Engineer: The target is a Rieske domain-containing protein from Candidatus Marsarchaeota group 2: MDGYVAVARRSEVKPGFIKPFRYKGKRYVLVEYGGTLYCFDGLCPHEEGPLEFGQMYDKYLYCSYHQAVFDVTSGKPLPGSPTENGLNSHPVSVRDGTVYVML

The starting binder is a nanobody, numbered sequentially: QVQLQESGGGLVQPGGSLRLSCAASGSTSGIFITGWYRQVPGKERELVATIFSGGATIFADSARGRFTISRGNAKNTVYLQMNNLKPEDTAVYYCWSIDRRNLNEPTWGQGTQVTVSS

Co-folded model of the target and the binder:
């Protein structure tokens, strides 16, 4: 798969947990909702807080630094979040128990 | 430990308003979600509104535009302001919260009855 990088085993990504990884010096996170995996840049877009130390609940990803909340299905912040900037997402593919991300 | 105490329920006429309060006590510094579910007898609890510690909010479609959710000055109390109430809003309303360290163990209040009837 051109452009895709193996980053985790599928079993390492569970609902309610944030799986961090690094690639070429940049931070990323993997999360799961409804059986679907999502990958984002690992820093909150406005405030650079590391998302790996946040919280995942249902479809919502919470950044603890400035308490922004994002809907992972769209990458968009919820109304009332301290930022209007969304998460930068990256395509995810799962194959033979391995998680691949286009980075 | 966190304990939640609801208040403000009661009987109102259609079109009326109520303000529910949820007071949190105990080890409240880890709470990052507080909200309200409601339950009609014989049905599952359904989400009404949620507020995150940073102010972000979620509303069920049935509540959007009619209800607001906010924190009190002391930040240990969350309010649900319910306006233009309808008979279908009749339910027991439960406050609930999630601590960032115990994501699988929500805390629930005991519930407060809201009845909308002419």
């Amino acid at each position: 798969m051109d452009g895709y990088v193996a980053v985790a085993r599928r079993s390492e990504v569970k609902p309610g947990f944030i799986k961090p990884f690094r690639y070429k010096g940049k931070r990323y996170v993997l999360v799961e909702y409804g059986g679907t995996l999502y990958c984002f840049d690992g820093l909150c877009p406005h405030e650079e807080g590391p998302l790996e130390f946040g919280q995942m609940y249902d479809k919502y990803l919470y950044c603890s630094y400035h308490q922004a909340v994002f809907d992972v299905t769209s990458g968009k912040p919820l109304p009332g979040s301290p930022t209007e900037n969304g998460l930068n997402s990256h395509p995810v593919s799962v194959r033979d128990g391995t998680v691949y991300v286009m980075l | 430990q966190v304990q939640l105490q609801e208040s403000g329920g009661g009987l109102v006429q259609p079109g009326g308003s109520l303000r529910l309060s949820c007071a949190a006590s105990g080890s409240t510094s880890g709470i990052f979600i507080t909200g309200w579910y409601r339950q009609v007898p014989g049905k599952e609890r359904e989400l009404v509104a949620t507020i995150f510690s940073g102010g972000a909010t979620i509303f069920a479609d049935s509540a959007r535009g009619r209800f607001t959710i906010s924190r009190g000055n002391a930040k240990n109390t969350v309010y649900l302001q319910m306006n233009n109430l309808k008979p279908e809003d009749t339910a027991v309303y439960y406050c609930w919260s999630i601590d960032r360290r115990n994501l699988n163990e929500p805390t629930w209040g005991q519930g407060t009855q809201v009845t909308v009837s002419s």

How does it sit?

Analyst: The structures are models, and every binding effect is computed from them rather than measured. In the binder's CDR2, Phe52, Ala56 and Ile58 cover target Tyr60, Val69 and Leu78. Binder Ser53 hydrogen-bonds to target Tyr62, and binder Thr57 to target Pro79, backbone to backbone. From CDR1 and CDR3, Ile33, Trp96 and Ile98 surround target Tyr57, while binder Phe32 and Arg100 meet target Gln55.

Engineer: Call the best design so far the parent. Claim: the I58D candidate outdoes it. Agree?

Analyst: Agree, it is predicted to bind better. Like isoleucine, Asp58 rests against target Tyr60 and Leu78, but it adds a hydrogen bond to that tyrosine and a salt bridge to target Lys59. These probably outweigh binder Phe32 leaving target Gln55. This becomes the parent.

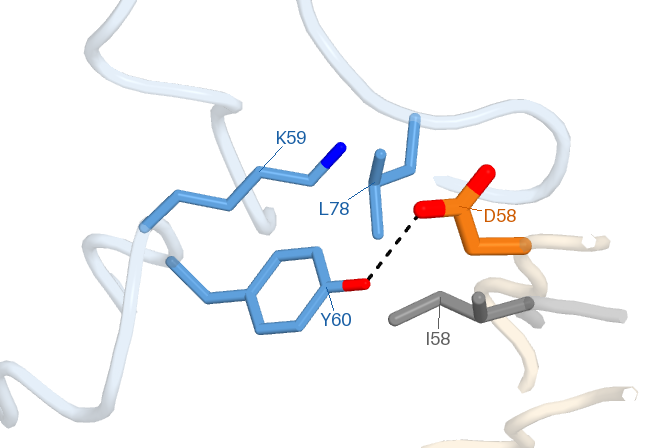
I58D beside target Lys59, Tyr60 and Leu78, with the old side chain gray, the new orange and target residues blue. Throughout, dashed lines are the polar contacts of just the one model drawn; only those that persist from model to model count as bonds in the text.

Engineer: Do F52W, G55R and D58K together improve binding?

Analyst: No, predicted binding is far worse. The candidate cannot be placed reliably, so its contacts are unknown. Lysine facing target Lys59 could turn attraction into repulsion, and both other replacements add bulk, but their effects are inseparable.

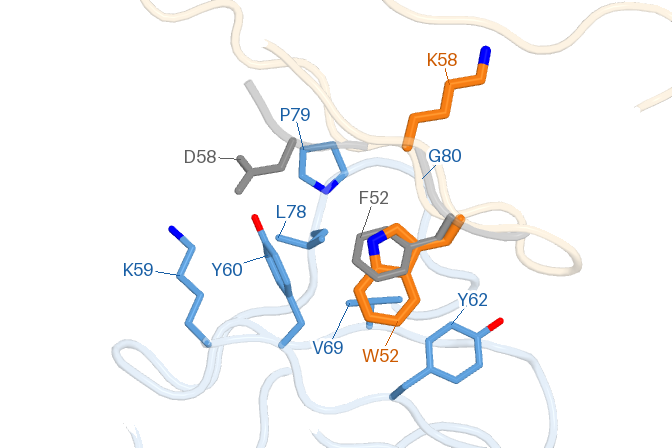
F52W and D58K overlaid on the parent's pose, near target Lys59, Tyr60, Val69 and Leu78.

Engineer: If the parent acquires L103I, which way would binding move?

Analyst: Probably nowhere, by the prediction. Leucine only grazes target Gln55, Met56 and Tyr57. Isoleucine sits more firmly against Gln55 and Tyr57, and binder Phe32 regains target Gln55, yet the added contact brings no clear benefit.

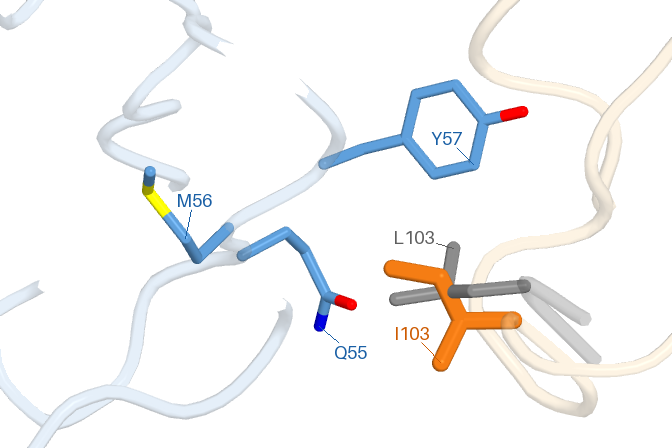
L103I beside target Gln55, Met56 and Tyr57.

Engineer: How does I33L stack up against the parent?

Analyst: Roughly level in predicted binding. Either isomer lays a hydrophobic side chain against target Tyr57. Binder Gly54 loses a backbone hydrogen bond to target Gln67, at little apparent cost.

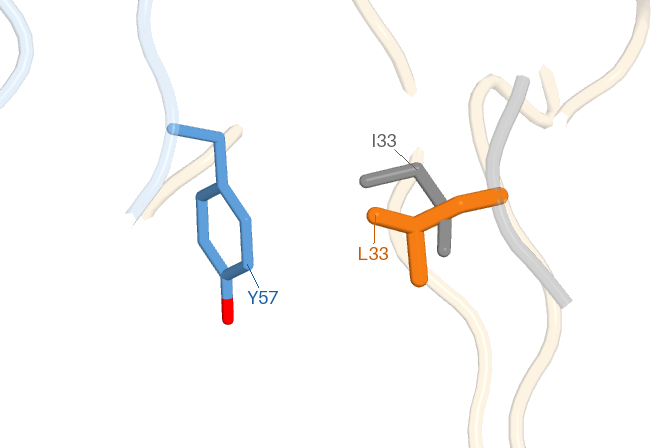
I33L beside target Tyr57.

Engineer: Claim: I98L makes a better binder. Agree?

Analyst: Disagree; it is predicted to be about equal. Leucine keeps isoleucine's contact with target Tyr57. Binder Phe32 and Leu103 gain contact with target Gln55, while binder Gly54 loses its bond to target Gln67. The parent stays.

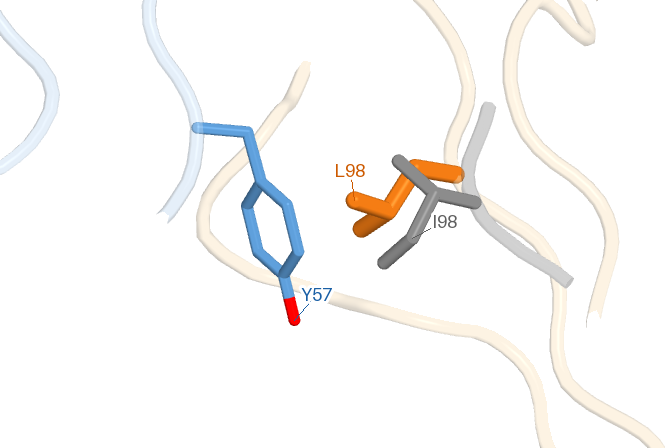
I98L beside target Tyr57.

Engineer: Does combining I33V, F52I and R100N help?

Analyst: No, computed binding is far worse, with no dependable pose. Smaller side chains at 33 and 52 might leave target Tyr57 and the Tyr60, Val69 and Leu78 patch poorly covered. Binder Arg100 had only glancing contacts, though no replacement can be singled out.

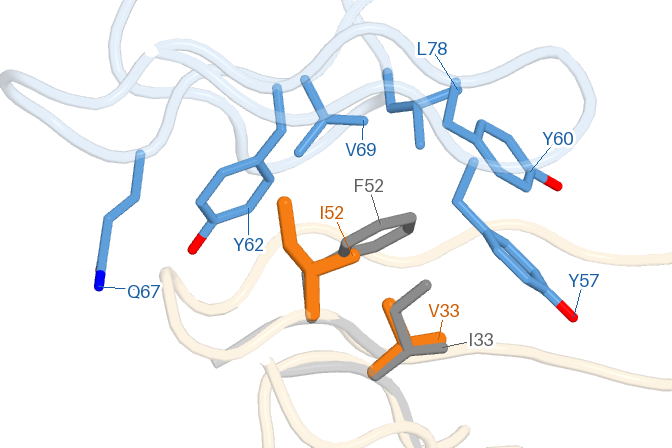
F52I and I33V overlaid on the parent's pose, near target Tyr57, Tyr60, Val69 and Leu78.

Engineer: Suppose the parent takes S53T, G55N and D58S. Where would binding go?

Analyst: Far downward, the prediction says, and the docking is uncertain. Serine at 58 cannot form the salt bridge to target Lys59. The other replacements might disturb binder Ser53's hydrogen bonds to target Tyr62 and Gln67, or the loop's shape.

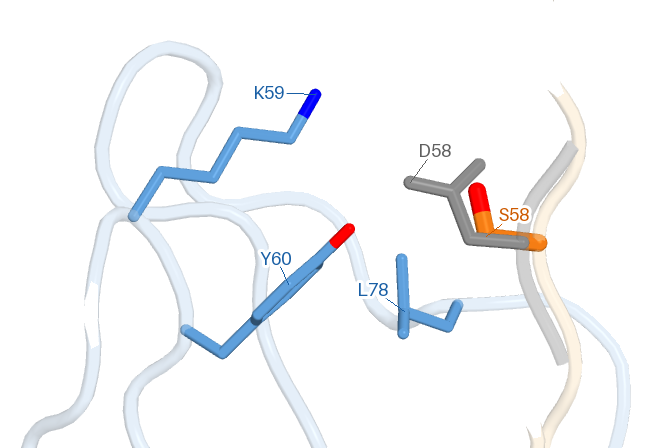
D58S overlaid on the parent's pose, near target Lys59, Tyr60 and Leu78.

Engineer: How does a candidate with G55P, T57I and D58S compare?

Analyst: It is predicted to fall behind, without a trustworthy pose. Position 58 again loses its charge, and proline could strain the backbone leading to the bond with target Pro79. Isoleucine's own effect is unknown.

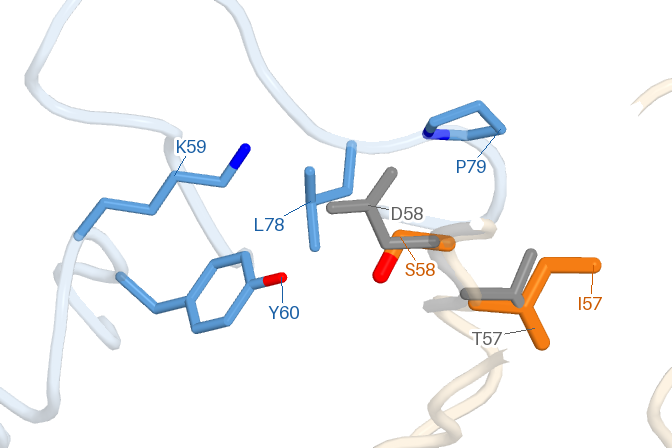
D58S and T57I overlaid on the parent's pose, near target Lys59, Tyr60, Leu78 and Pro79.

Engineer: Claim: T57F, L103I and P106K together beat the parent. Agree?

Analyst: Agree, predicted binding is far better. Phe57 keeps threonine's backbone bond and adds contact with target Pro79 and Gly80, a flat surface that can suit an aromatic ring. Lys106 hydrogen-bonds to target Tyr57, where proline made no lasting contact. Binder Ile103 and Phe32 meet target Gln55, while binder Trp96 loses target Tyr57. L103I was neutral alone, pointing toward the other replacements or the combination. All three carry forward.

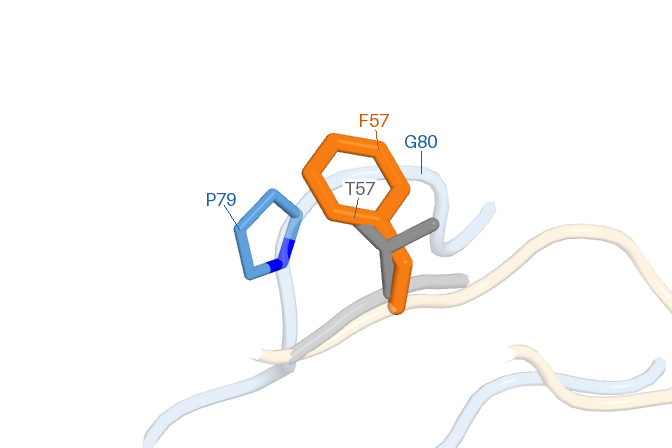
T57F beside target Pro79 and Gly80.

Engineer: Do F32L, F57T and I103L improve on that?

Analyst: No, they are predicted to weaken binding. Thr57 keeps the backbone bond but gives up the ring's cover of target Pro79 and Gly80. Leu32 retains target Tyr62 but loses Gln55, which binder Leu103 only brushes. Binder Lys106 remains, so it seems insufficient to sustain the gain.

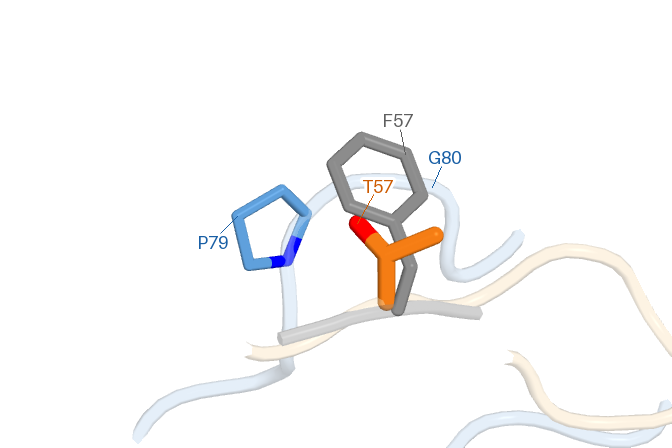
F57T beside target Pro79 and Gly80.

Engineer: With G54L, W96P and R100Y, which way would binding move?

Analyst: Sharply down, as modelled. Leu54 presses against target Gln67, which glycine only skimmed, while positions 96 and 100 lose their faint contacts. The interface shifts: binder Leu47 and Thr50 meet target Tyr60, binder Asp58 nears the like-charged target Asp71, and binder Phe32 and Lys106 lose target Gln55 and Tyr57. Proline may also distort the strand entering CDR3.

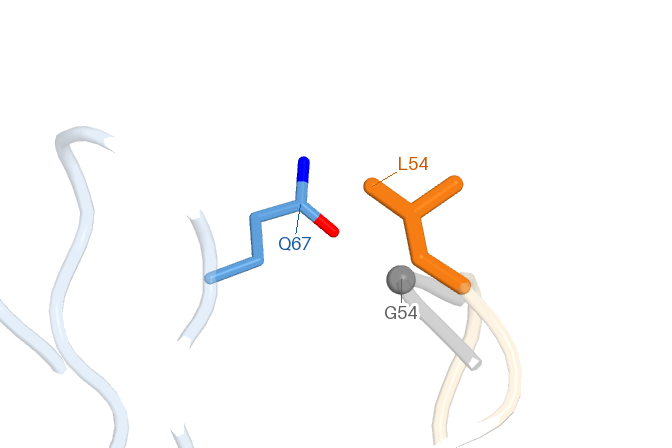
G54L beside target Gln67.

Engineer: How does I33L fare on the current parent?

Analyst: Roughly level in the predictions. Leucine again preserves contact with target Tyr57. Binder Arg100 gains a hydrogen bond to the backbone of target Gly54, without evident benefit.

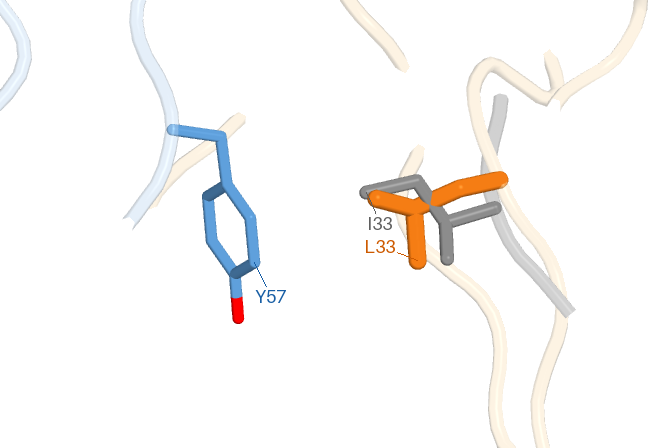
I33L beside target Tyr57.

Engineer: Claim: F32L, I33L and T34M make a better binder. Agree?

Analyst: Agree, the predictions favor it, and it becomes the parent. Leu32 and Leu33 keep their predecessors' contacts with target Gln55, Tyr62 and Tyr57. Position 34 makes no sustained target contact before or after. Binder Trp96 regains target Tyr57 as binder Lys106 loses it. These contacts don't explain the gain, though methionine might support CDR1 from within.

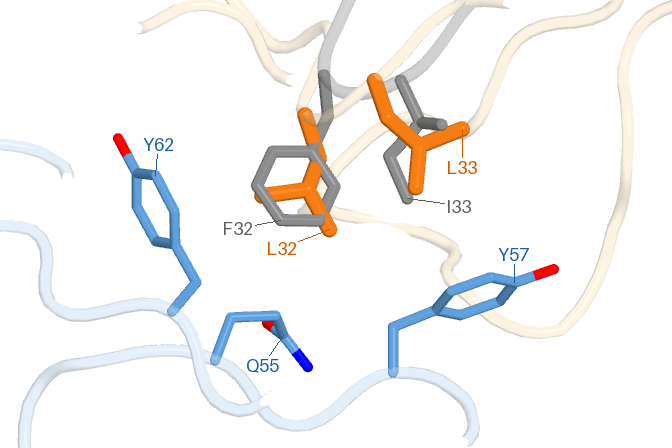
F32L and I33L beside target Gln55, Tyr57 and Tyr62.

Engineer: Does D58E improve binding?

Analyst: No, it is predicted to bind worse. Glutamate keeps the salt bridge to target Lys59 and hydrogen bond to Tyr60, but its longer side chain approaches negatively charged target Asp71. Both it and binder Ala56 lose target Leu78. Length appears to matter alongside charge.

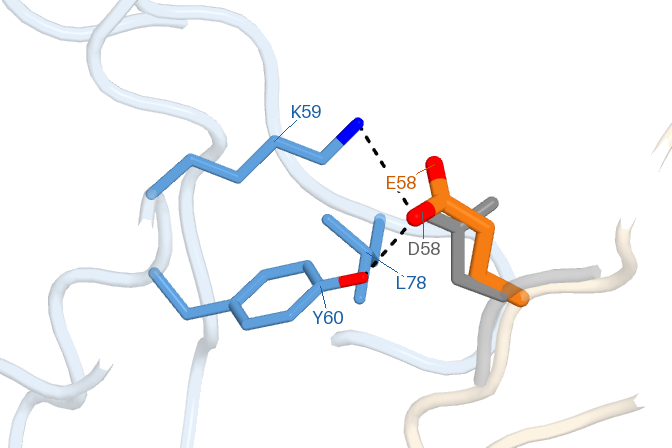
D58E beside target Lys59, Tyr60 and Leu78.

Engineer: If the parent acquires G54D, where would binding go?

Analyst: Steeply downward, in the prediction. Glycine only grazes target Gln67 and Gly80, whereas aspartate lies against Gln67 and Pro82 with no salt bridge. The spot may be too tight for a side chain, or the turn may need glycine's backbone freedom.

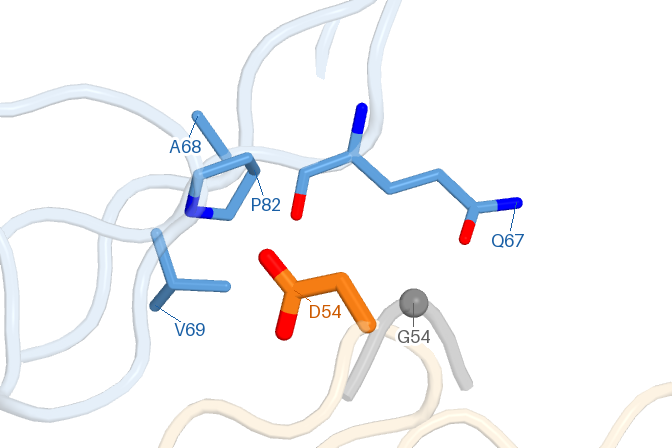
G54D beside target Gln67, Ala68, Val69 and Pro82.

Engineer: How does I98F stack up?

Analyst: Far behind in computed binding. The ring keeps target Tyr57 and adds Gln55. Binder Ile103 moves from target Gln55 to Phe17, and binder Lys106 bonds to target Tyr57 again. Since leucine was tolerated at 98, the larger ring may crowd its neighbors despite the new contacts.

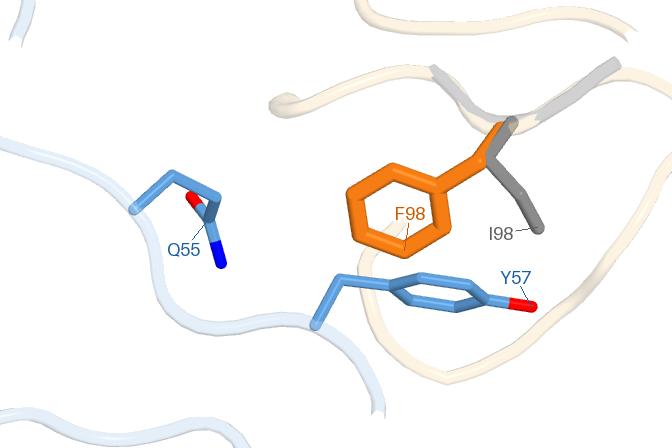
I98F beside target Gln55 and Tyr57.

Engineer: Claim: S53G binds better than the parent. Agree?

Analyst: Disagree; the prediction is about equal. In this parent, serine only brushes target Tyr62 and Gln67, so there seems little to lose. Glycine still skims Gln67, and binder Leu32 gains target Tyr57. The parent stays.

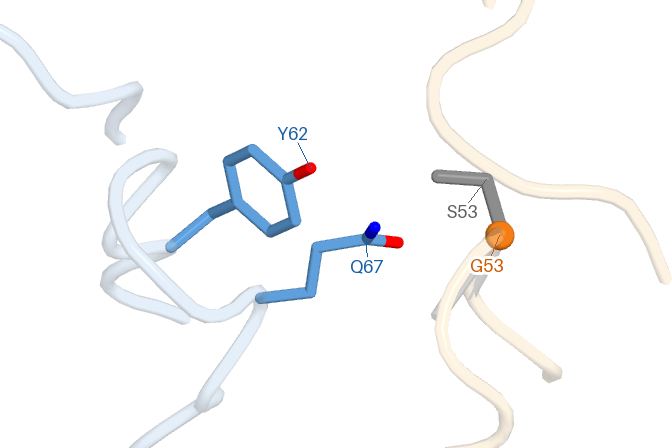
S53G beside target Tyr62 and Gln67.

Engineer: Do F52W, G54K and G55S together help?

Analyst: No, predicted binding is far worse, and no credible pose emerges. Tryptophan may overfill phenylalanine's place on target Tyr60, Val69 and Leu78, while both glycines gain side chains close to the target. Losing binder Gly54 was costly alone, so the other replacements cannot be judged.

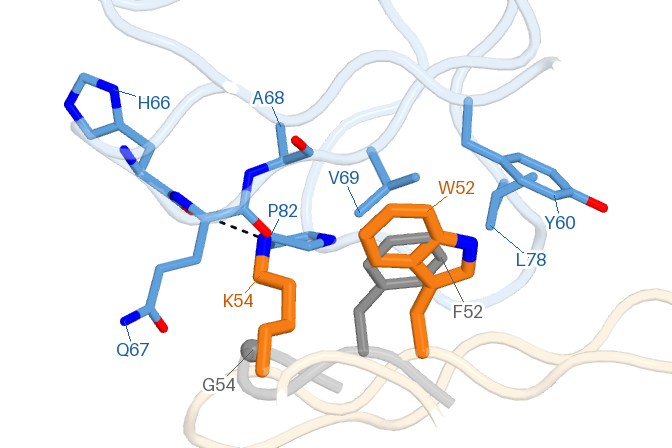
F52W and G54K overlaid on the parent's pose, near target Tyr60, Gln67, Val69 and Leu78.

Engineer: Which design is best overall?

Analyst: The one carrying F32L, I33L, T34M, T57F, I58D, L103I and P106K: QVQLQESGGGLVQPGGSLRLSCAASGSTSGILLMGWYRQVPGKERELVATIFSGGAFDFADSARGRFTISRGNAKNTVYLQMNNLKPEDTAVYYCWSIDRRNINEKTWGQGTQVTVSS

It is predicted to bind far better than the start, and its interface is modelled with confidence.

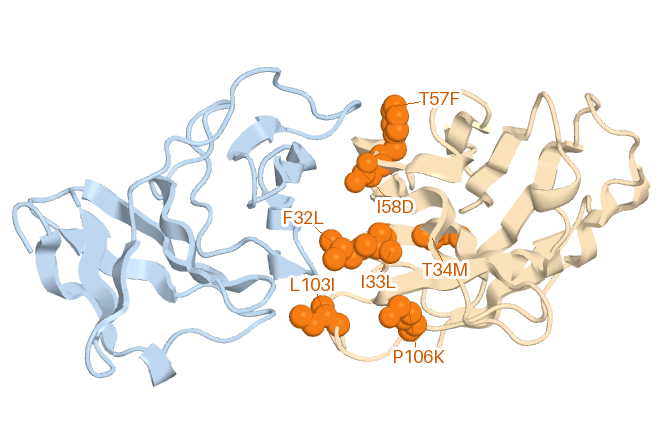
The final complex, target pale blue and binder pale orange, with side chains differing from the start as orange spheres.

Engineer: What does this target want from a binder?

Analyst: The predictions favor a short acidic side chain at binder position 58, pairing with target Lys59 and Tyr60 while staying clear of Asp71. Binder Phe52 and Ala56 cover the hydrophobic patch around target Val69 and Leu78. Position 57 supplies a backbone bond to target Pro79, apparently best with an aromatic ring above it, though that evidence comes from combined replacements.

Around target Tyr57, they favor leucine or isoleucine at binder positions 33 and 98, alongside Trp96. Hydrophobic side chains at binder 32 and 103 cover target Gln55.

They argue against glutamate at binder 58, phenylalanine at 98 and replacing glycine at 54. Changing binder Phe52 or Gly55 also looks risky, though neither was varied alone.